The starting design was an antibody Fv placed against a Type VI secretion protein.

Target sequence: MVDKDILKKRLEAANFISNNGRVLRTINVLRYKYSELKSVESVVAMDGVEKWEFLDCVNYLTEERYIRLRDIATKNEVLELSQDVNYRNLEAKLTSKGIKLLARGIIDDMVEV

Starting design: VH: EVQLLESGGGLVQPGGSLRLSCAVSGIKLRYLDMNWVRQAPGKGLEWIGIIWKDGSTNYATWAKGRFTISRDNSKNTVYLQMNSLRAEDTAVYYCARQYIFNKQTSFMPLWGQGTLVTVSS VL: DIQMTQSPSSVSASVGDRVTITCQSSPSLSSNLLSWYQQKPGKAPKLLIYEASTLRSGVPSRFSGSGSGTDFTLTISSLQPEDFATYYCGGTDSSTGRTTFGGGTKVEIK

Folding the sequences together gives this model.
Amino acid sequence: MVDKDILKKRLEAANFISNNGRVLRTINVLRYKYSELKSVESVVAMDGVEKWEFLDCVNYLTEERYIRLRDIATKNEVLELSQDVNYRNLEAKLTSKGIKLLARGIIDDMVEV
Amino acid sequence: EVQLLESGGGLVQPGGSLRLSCAVSGIKLRYLDMNWVRQAPGKGLEWIGIIWKDGSTNYATWAKGRFTISRDNSKNTVYLQMNSLRAEDTAVYYCARQYIFNKQTSFMPLWGQGTLVTVSS
Amino acid sequence: DIQMTQSPSSVSASVGDRVTITCQSSPSLSSNLLSWYQQKPGKAPKLLIYEASTLRSGVPSRFSGSGSGTDFTLTISSLQPEDFATYYCGGTDSSTGRTTFGGGTKVEIK
């Protein structure tokens, strides 16, 4: 059972800007390698990010080209989540733009670095 | 946190016009699809229409021609222009974010507080 | 256009009772496009359940959703005083964004 104080902090942290940062930093753990989206989801879920919020962030980060997606099995690039691909079959890697954002070489007020 | 705040409601005479605003904070509006939904006193929820990220719109059949949804991304605000108002347009008007994923899943995870419009002679 | 027929229109129940609310769509609706909302007097609706059965974060486990095709159900397994509210289902045509709400079910605690 999740502690009530932990649950409250999760609800207060359920913010698009903060969640974008959580997702991006989680992918950055393996900076130059792909991370499975289901694994990234599991990590950010510990901070209270639920499925729809996670997918909202993945869509934003992909659209802004901070991350790139590909199918785990085929290694084919996936340009957006709306391609009828089960996201649990996808993995993500930082782009150079994503690395610059984390290093504060560029600024996006929709992402908390 | 992301918040939606409606304003511009009030008392208006039949035949009049009113423009409602939905101010978005905590996120840039250009990334959002936005609905207007109304609720007459003691009645259920009634969808008015949606404005997509690209500015295109869809409306309920009853709203076409009288209601217009627009957006100004530079002001982070969505608008509902209501014309030729009637007594039956009296309602609380809500803006709500549409979440849509892969054209396969959709729901409204975030709602504003609502603004009351009263149309009376 | 999607039509959503919600029943019952109201229910009066005691704390601890199981409450069942149904929605029927016409035509058939993907479960991924069916959602449930709770509205307390004077407040905006809140999303409870999305994709027919997935609970929104922070929603108590006594709430559950089920169904597919034309028939969808919201169940409150053990009614609590704070569950006094009106409940709405919503169905969306994802190609147009048109959303139809059910007529609502007012749950009164007795």

Residues are numbered sequentially along each chain, without an antibody numbering scheme. All structures and outcomes here were computed, and none was confirmed by experiment.

The heavy-chain CDR-H1 lay against target Phe16, Tyr60, Glu64 and Met110. CDR-H3 gathered around target Trp52, paired with Asp56, and reached Leu55 and the Leu81 to Gln83 loop. The light chain added packing on Trp52 and salt bridges to target Glu50 and Lys51. Each mutant was compared with the parent sequence, meaning the best design up to that point.

## Heavy-chain K28Y

Lys28, in CDR-H1, rested on target Met110. With tyrosine there, the predicted hold on the target was tighter, and this mutant became the parent sequence. Tyr28 kept Met110 and added Tyr60, probably because a broad ring could span both hydrophobic side chains. Heavy-chain Val2 also gained a backbone hydrogen bond to target Ala14.

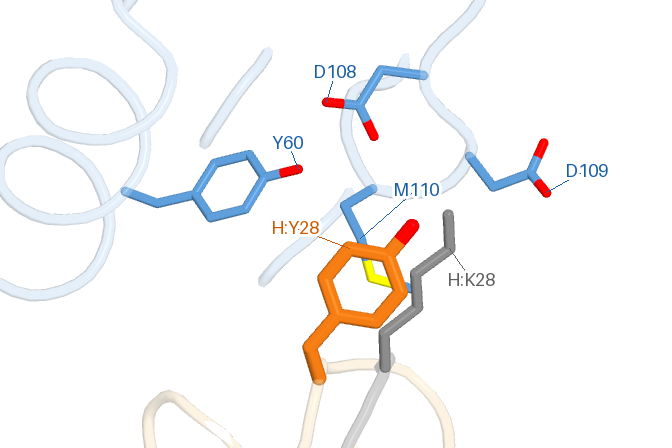
Heavy-chain K28Y near target Tyr60 and Met110, with the old side chain gray, the new one orange and target residues blue. These views use one predicted model apiece and draw its polar contacts as dashes; the text goes by what most predictions agree on, which may be fewer bonds.

## Heavy-chain R97H and light-chain S57F

Heavy-chain Arg97 formed a salt bridge with target Asp56, while light-chain Ser57 touched Glu50 and hydrogen-bonded to it through its backbone. Under these substitutions, predicted affinity fell sharply. The mutant could not be placed reliably on the target. Histidine is shorter than arginine and mostly uncharged, and phenylalanine may have crowded Glu50, but the two effects could not be separated.

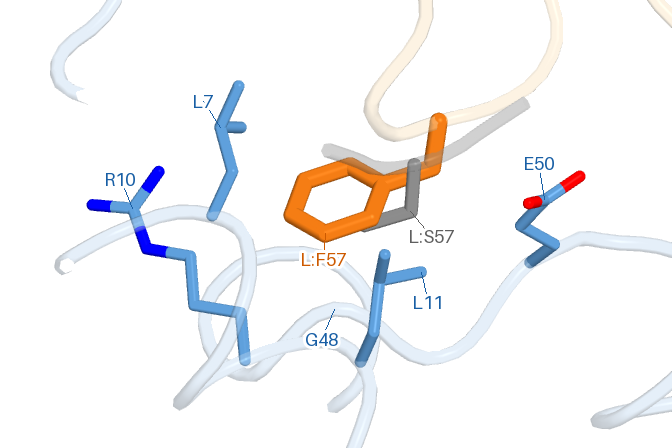
Light-chain S57F with target Leu7, Arg10, Leu11, Gly48 and Glu50.

## Heavy-chain P109V

Pro109, in CDR-H3, sat against target Trp52. Valine reduced predicted target engagement. It still touched Trp52, while elsewhere light-chain Glu51 gained a salt bridge to target Lys51 and heavy-chain Val2 left Phe16. Proline's ring may have supplied a shape or backbone restraint that valine lacked.

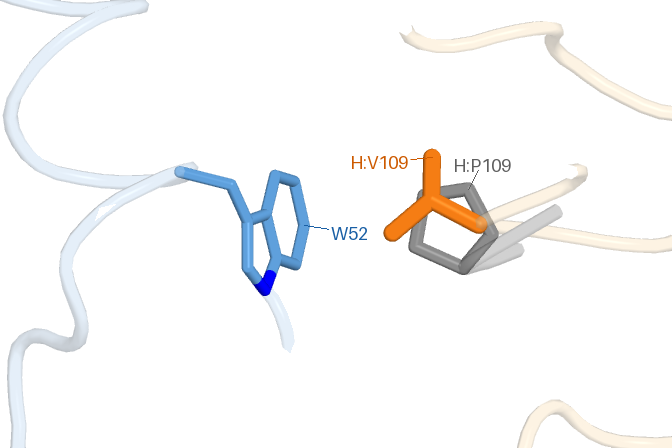
Heavy-chain P109V beside target Trp52.

## Light-chain R56M

Arg56, in CDR-L2, was paired with target Glu50. Modelled binding was impaired by methionine. Met56 only grazed Glu50 and Trp52, and heavy-chain Val2 lost its contact with Phe16. The missing salt bridge was the likely cost, since a neutral side chain offers little to a carboxylate.

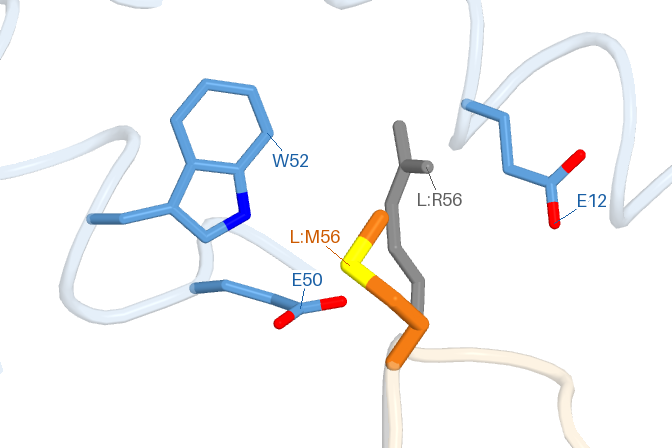
Light-chain R56M with target Glu12, Glu50 and Trp52.

## Heavy-chain G26R/Y31L

In CDR-H1, Gly26 made only glancing contact with target Phe16, Ile17 and Met110. Tyr31 lay against Tyr60 and Glu63 and hydrogen-bonded to Glu64. Following both substitutions, the binder was predicted to bind much more strongly, and this became the parent sequence.

Arg26 settled on Ile17, and Leu31 touched Phe16 and Tyr60, though heavy-chain Val2 left Phe16. Better coverage of this hydrophobic patch apparently outweighed the lost hydrogen bond, but neither substitution could be credited alone.

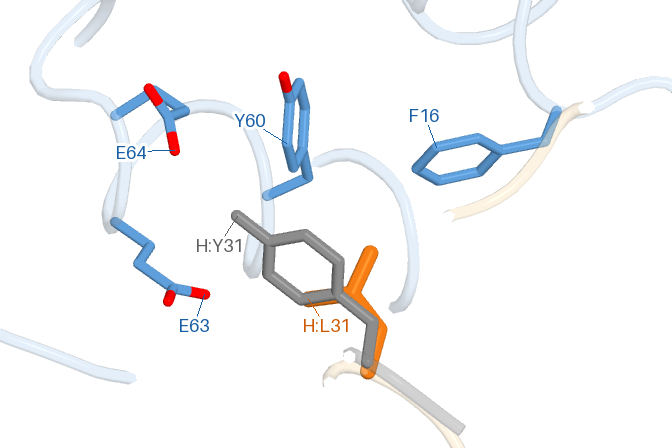
Heavy-chain Y31L among target Phe16, Tyr60, Glu63 and Glu64.

## Heavy-chain Y28D/N102L

Tyr28 covered target Tyr60 and Met110, and Asn102 in CDR-H3 touched Gln83. The pair of changes badly hurt predicted binding. The binder shifted, with Asp28 keeping only Met110 and Leu102 touching Ser82 and Gln83. Heavy-chain Arg26 lost Ile17, and Arg30 lost its salt bridges to Glu63 and Glu64. A short acid plausibly suited the hydrophobic patch poorly, although leucine may have contributed.

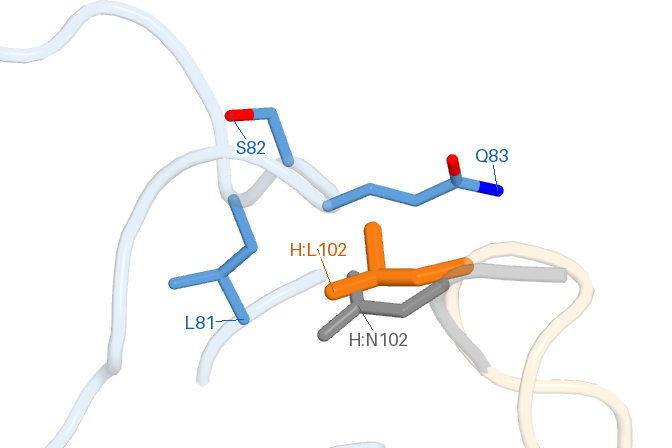
Heavy-chain N102L near target Leu81, Ser82 and Gln83, with the old binder laid onto the new pose.

## Light-chain G97L

Gly97, in CDR-L3, had no consistent contact with the target. Leucine loosened the predicted hold. It made no lasting contact either, but heavy-chain Phe101 came off target Leu55. The effect was presumably indirect, and the contacts did not reveal how it arose.

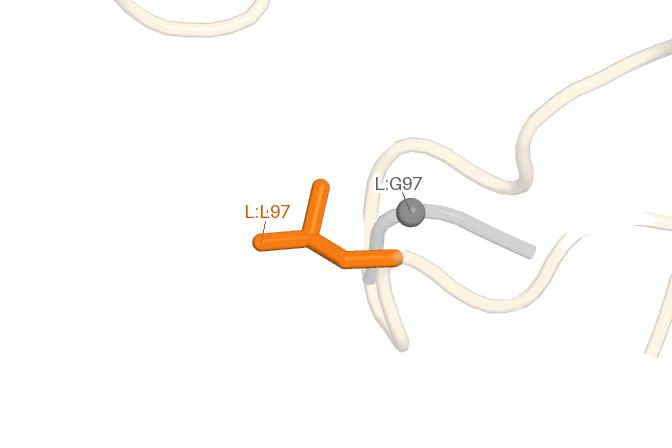
Light-chain G97L, with no target residue close enough to draw.

## Heavy-chain N102Q

Asn102 rested against target Gln83. With glutamine, predicted affinity moved upward, and the mutant became the parent sequence. Gln102 lay against Ser82 and Gln83 and hydrogen-bonded to the backbone of Ser82 and Val85. One extra methylene probably brought the amide within better reach of the loop's backbone.

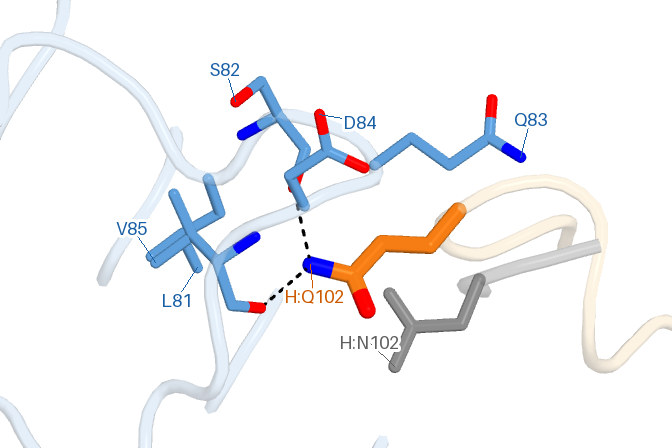
Heavy-chain N102Q beside the target loop from Leu81 to Val85.

## Heavy-chain P109R and light-chain Y50R

Heavy-chain Pro109 and light-chain framework Tyr50 both touched target Trp52, and Tyr50 also hydrogen-bonded to Glu50. Predicted engagement was greatly reduced with the two arginines. No dependable binding position emerged. At least one of these long, charged side chains probably fitted poorly around Trp52, but this mutant could not show which.

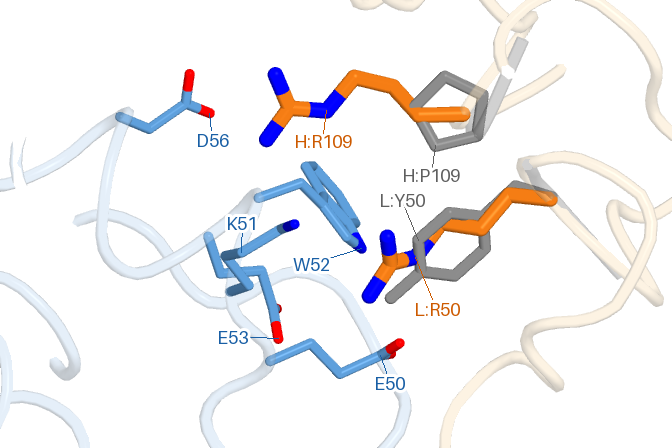
Heavy-chain P109R and light-chain Y50R near target Glu50, Lys51, Trp52 and Asp56, with the mutant laid onto the earlier design's pose.

## Heavy-chain P109I

Pro109 still lay against target Trp52 in the parent sequence. Isoleucine severely impaired modelled binding. It kept the Trp52 contact, but the tip of CDR-H3 rearranged. Phe101 traded target Leu81 for Tyr87, Gln102 lost Ser82, and both Gln102 and Lys103 made backbone hydrogen bonds to Gln83. Together with valine, this suggested that hydrophobicity was not enough and that proline helped position the loop.

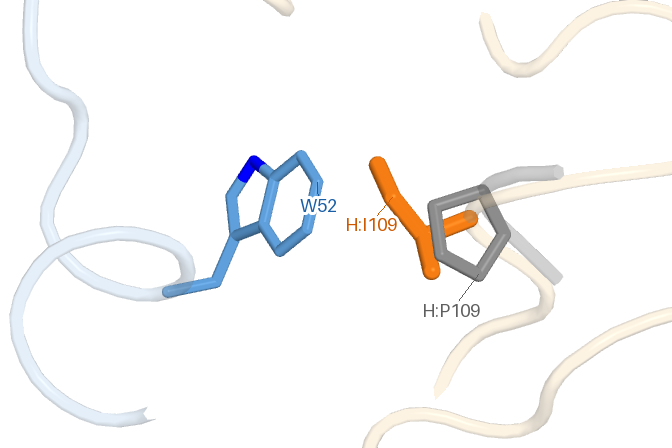
Heavy-chain P109I beside target Trp52.

## Heavy-chain Y28K/Q102N

These substitutions restored two starting residues, replacing the Tyr28 on target Tyr60 and Met110 and the Gln102 bonded to Ser82 and Val85. The binder was then predicted to bind much more weakly. Lys28 touched only Met110, Asn102 and heavy-chain Lys103 made backbone hydrogen bonds to Gln83, and Phe101 lost Leu81. The result agreed with the earlier single substitutions, each of which had favored the residue removed here.

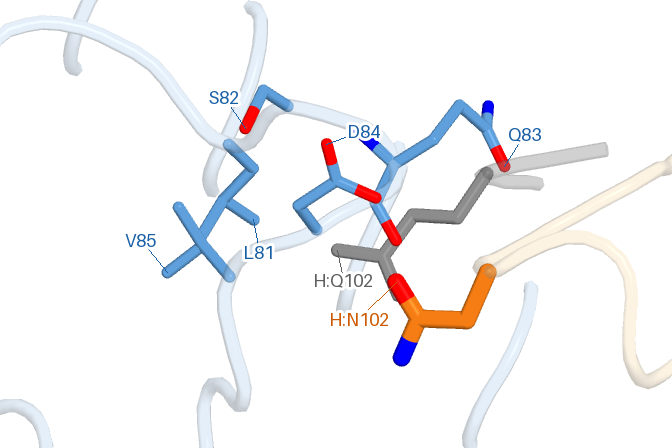
Heavy-chain Q102N beside the target loop from Leu81 to Val85.

## Heavy-chain Y28F/Y99R

Tyr28 spanned target Tyr60 and Met110, while Tyr99 in CDR-H3 lay on Trp52. The combination hurt predicted binding heavily, leaving no trustworthy model of the complex. Y28F removed only a hydroxyl, so exchanging an aromatic ring for a charge beside Trp52 seemed the likelier cause, though neither was tested alone.

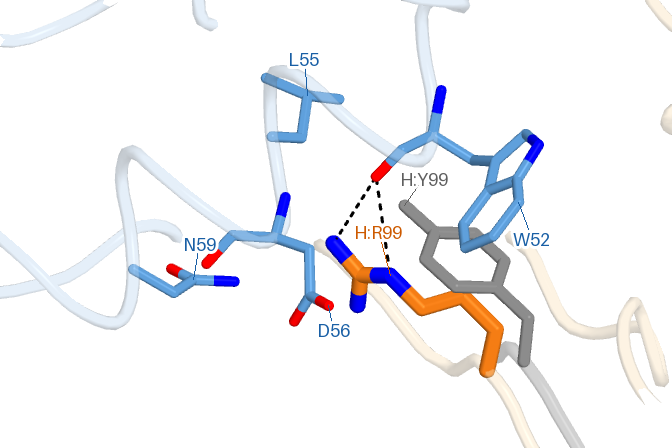
Heavy-chain Y99R with target Trp52, Leu55, Asp56 and Asn59.

## Heavy-chain L31F

Leu31 contacted target Phe16 and Tyr60. With phenylalanine, the predicted hold was looser. Phe31 touched Tyr60 and Glu63 but missed Phe16, much as the original tyrosine had. Leucine's compact, branched shape seemed to reach Phe16 better than either ring.

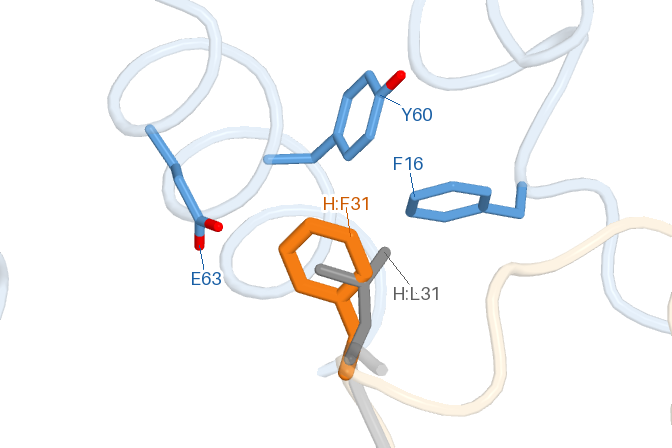
Heavy-chain L31F with target Phe16, Tyr60 and Glu63.

## Light-chain Y50R

Tyr50 hydrogen-bonded to target Glu50 and leaned on Trp52. Under this substitution alone, predicted affinity barely moved, and the parent sequence was kept. Arg50 formed a salt bridge with Glu50 and still touched Trp52, apparently filling both of tyrosine's roles. Heavy-chain Glu1 gained a backbone hydrogen bond to target Ala13, while Val2 and Leu110 lost Ala14. This tolerance pointed to heavy-chain P109R as the main problem in the earlier double-arginine mutant.

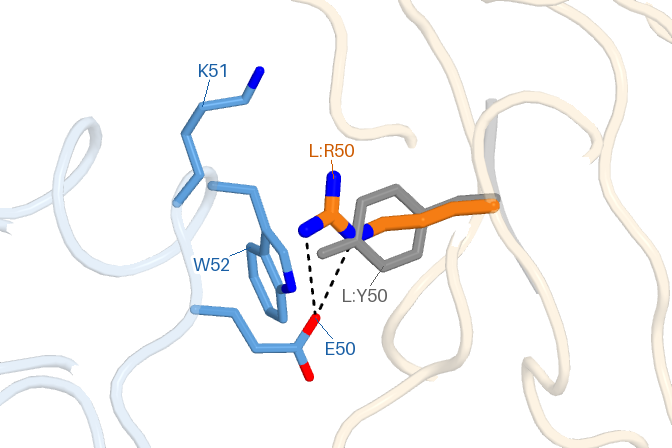
Light-chain Y50R with target Glu50, Lys51 and Trp52.

## What the target wanted from a binder

The best design carried heavy-chain G26R/K28Y/Y31L/N102Q and an unchanged light chain. Its predicted binding was far better than the starting design's, and its interface was modelled with confidence.

Final design: VH: EVQLLESGGGLVQPGGSLRLSCAVSRIYLRLLDMNWVRQAPGKGLEWIGIIWKDGSTNYATWAKGRFTISRDNSKNTVYLQMNSLRAEDTAVYYCARQYIFQKQTSFMPLWGQGTLVTVSS VL: DIQMTQSPSSVSASVGDRVTITCQSSPSLSSNLLSWYQQKPGKAPKLLIYEASTLRSGVPSRFSGSGSGTDFTLTISSLQPEDFATYYCGGTDSSTGRTTFGGGTKVEIK

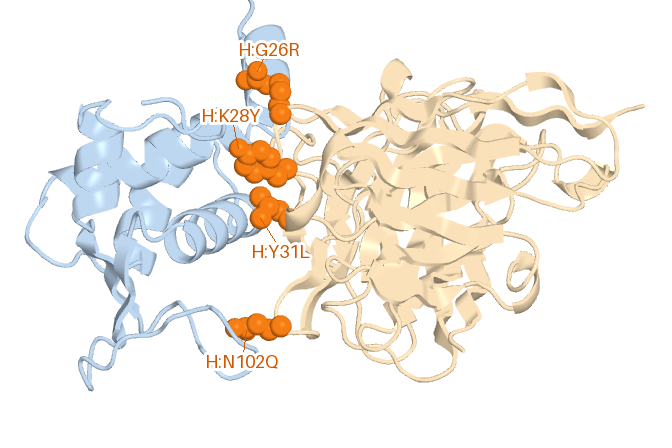
The final complex, with the target pale blue, the binder pale orange and the side chains that differ from the start as orange spheres.

The predictions favored broad coverage of the hydrophobic patch formed by target Phe16, Ile17, Tyr60 and Met110. On the heavy chain, that meant tyrosine at 28 and leucine at 31 alongside Ile27, with Arg26 on Ile17, although that arginine was never tested alone. Target Trp52 was enclosed by heavy-chain Tyr99, Phe107 and Pro109 and by light-chain position 50, where tyrosine and arginine served about equally. At the CDR-H3 tip, Phe101 covered target Leu55 and Leu81, and position 102 favored glutamine's longer reach to the loop backbone.

The target's acidic residues were met by arginines: heavy-chain Arg30 at Glu63 and Glu64, heavy-chain Arg97 at Asp56, and light-chain Arg56 at Glu50. Light-chain Glu51 in turn paired with target Lys51.

The predictions argued against replacing heavy-chain Pro109, putting an aromatic ring at heavy-chain 31, removing the charge at light-chain 56, or swapping light-chain Gly97 for leucine. Heavy-chain Y28D, R97H and Y99R and light-chain S57F also warranted caution, though each was seen only in a double mutant.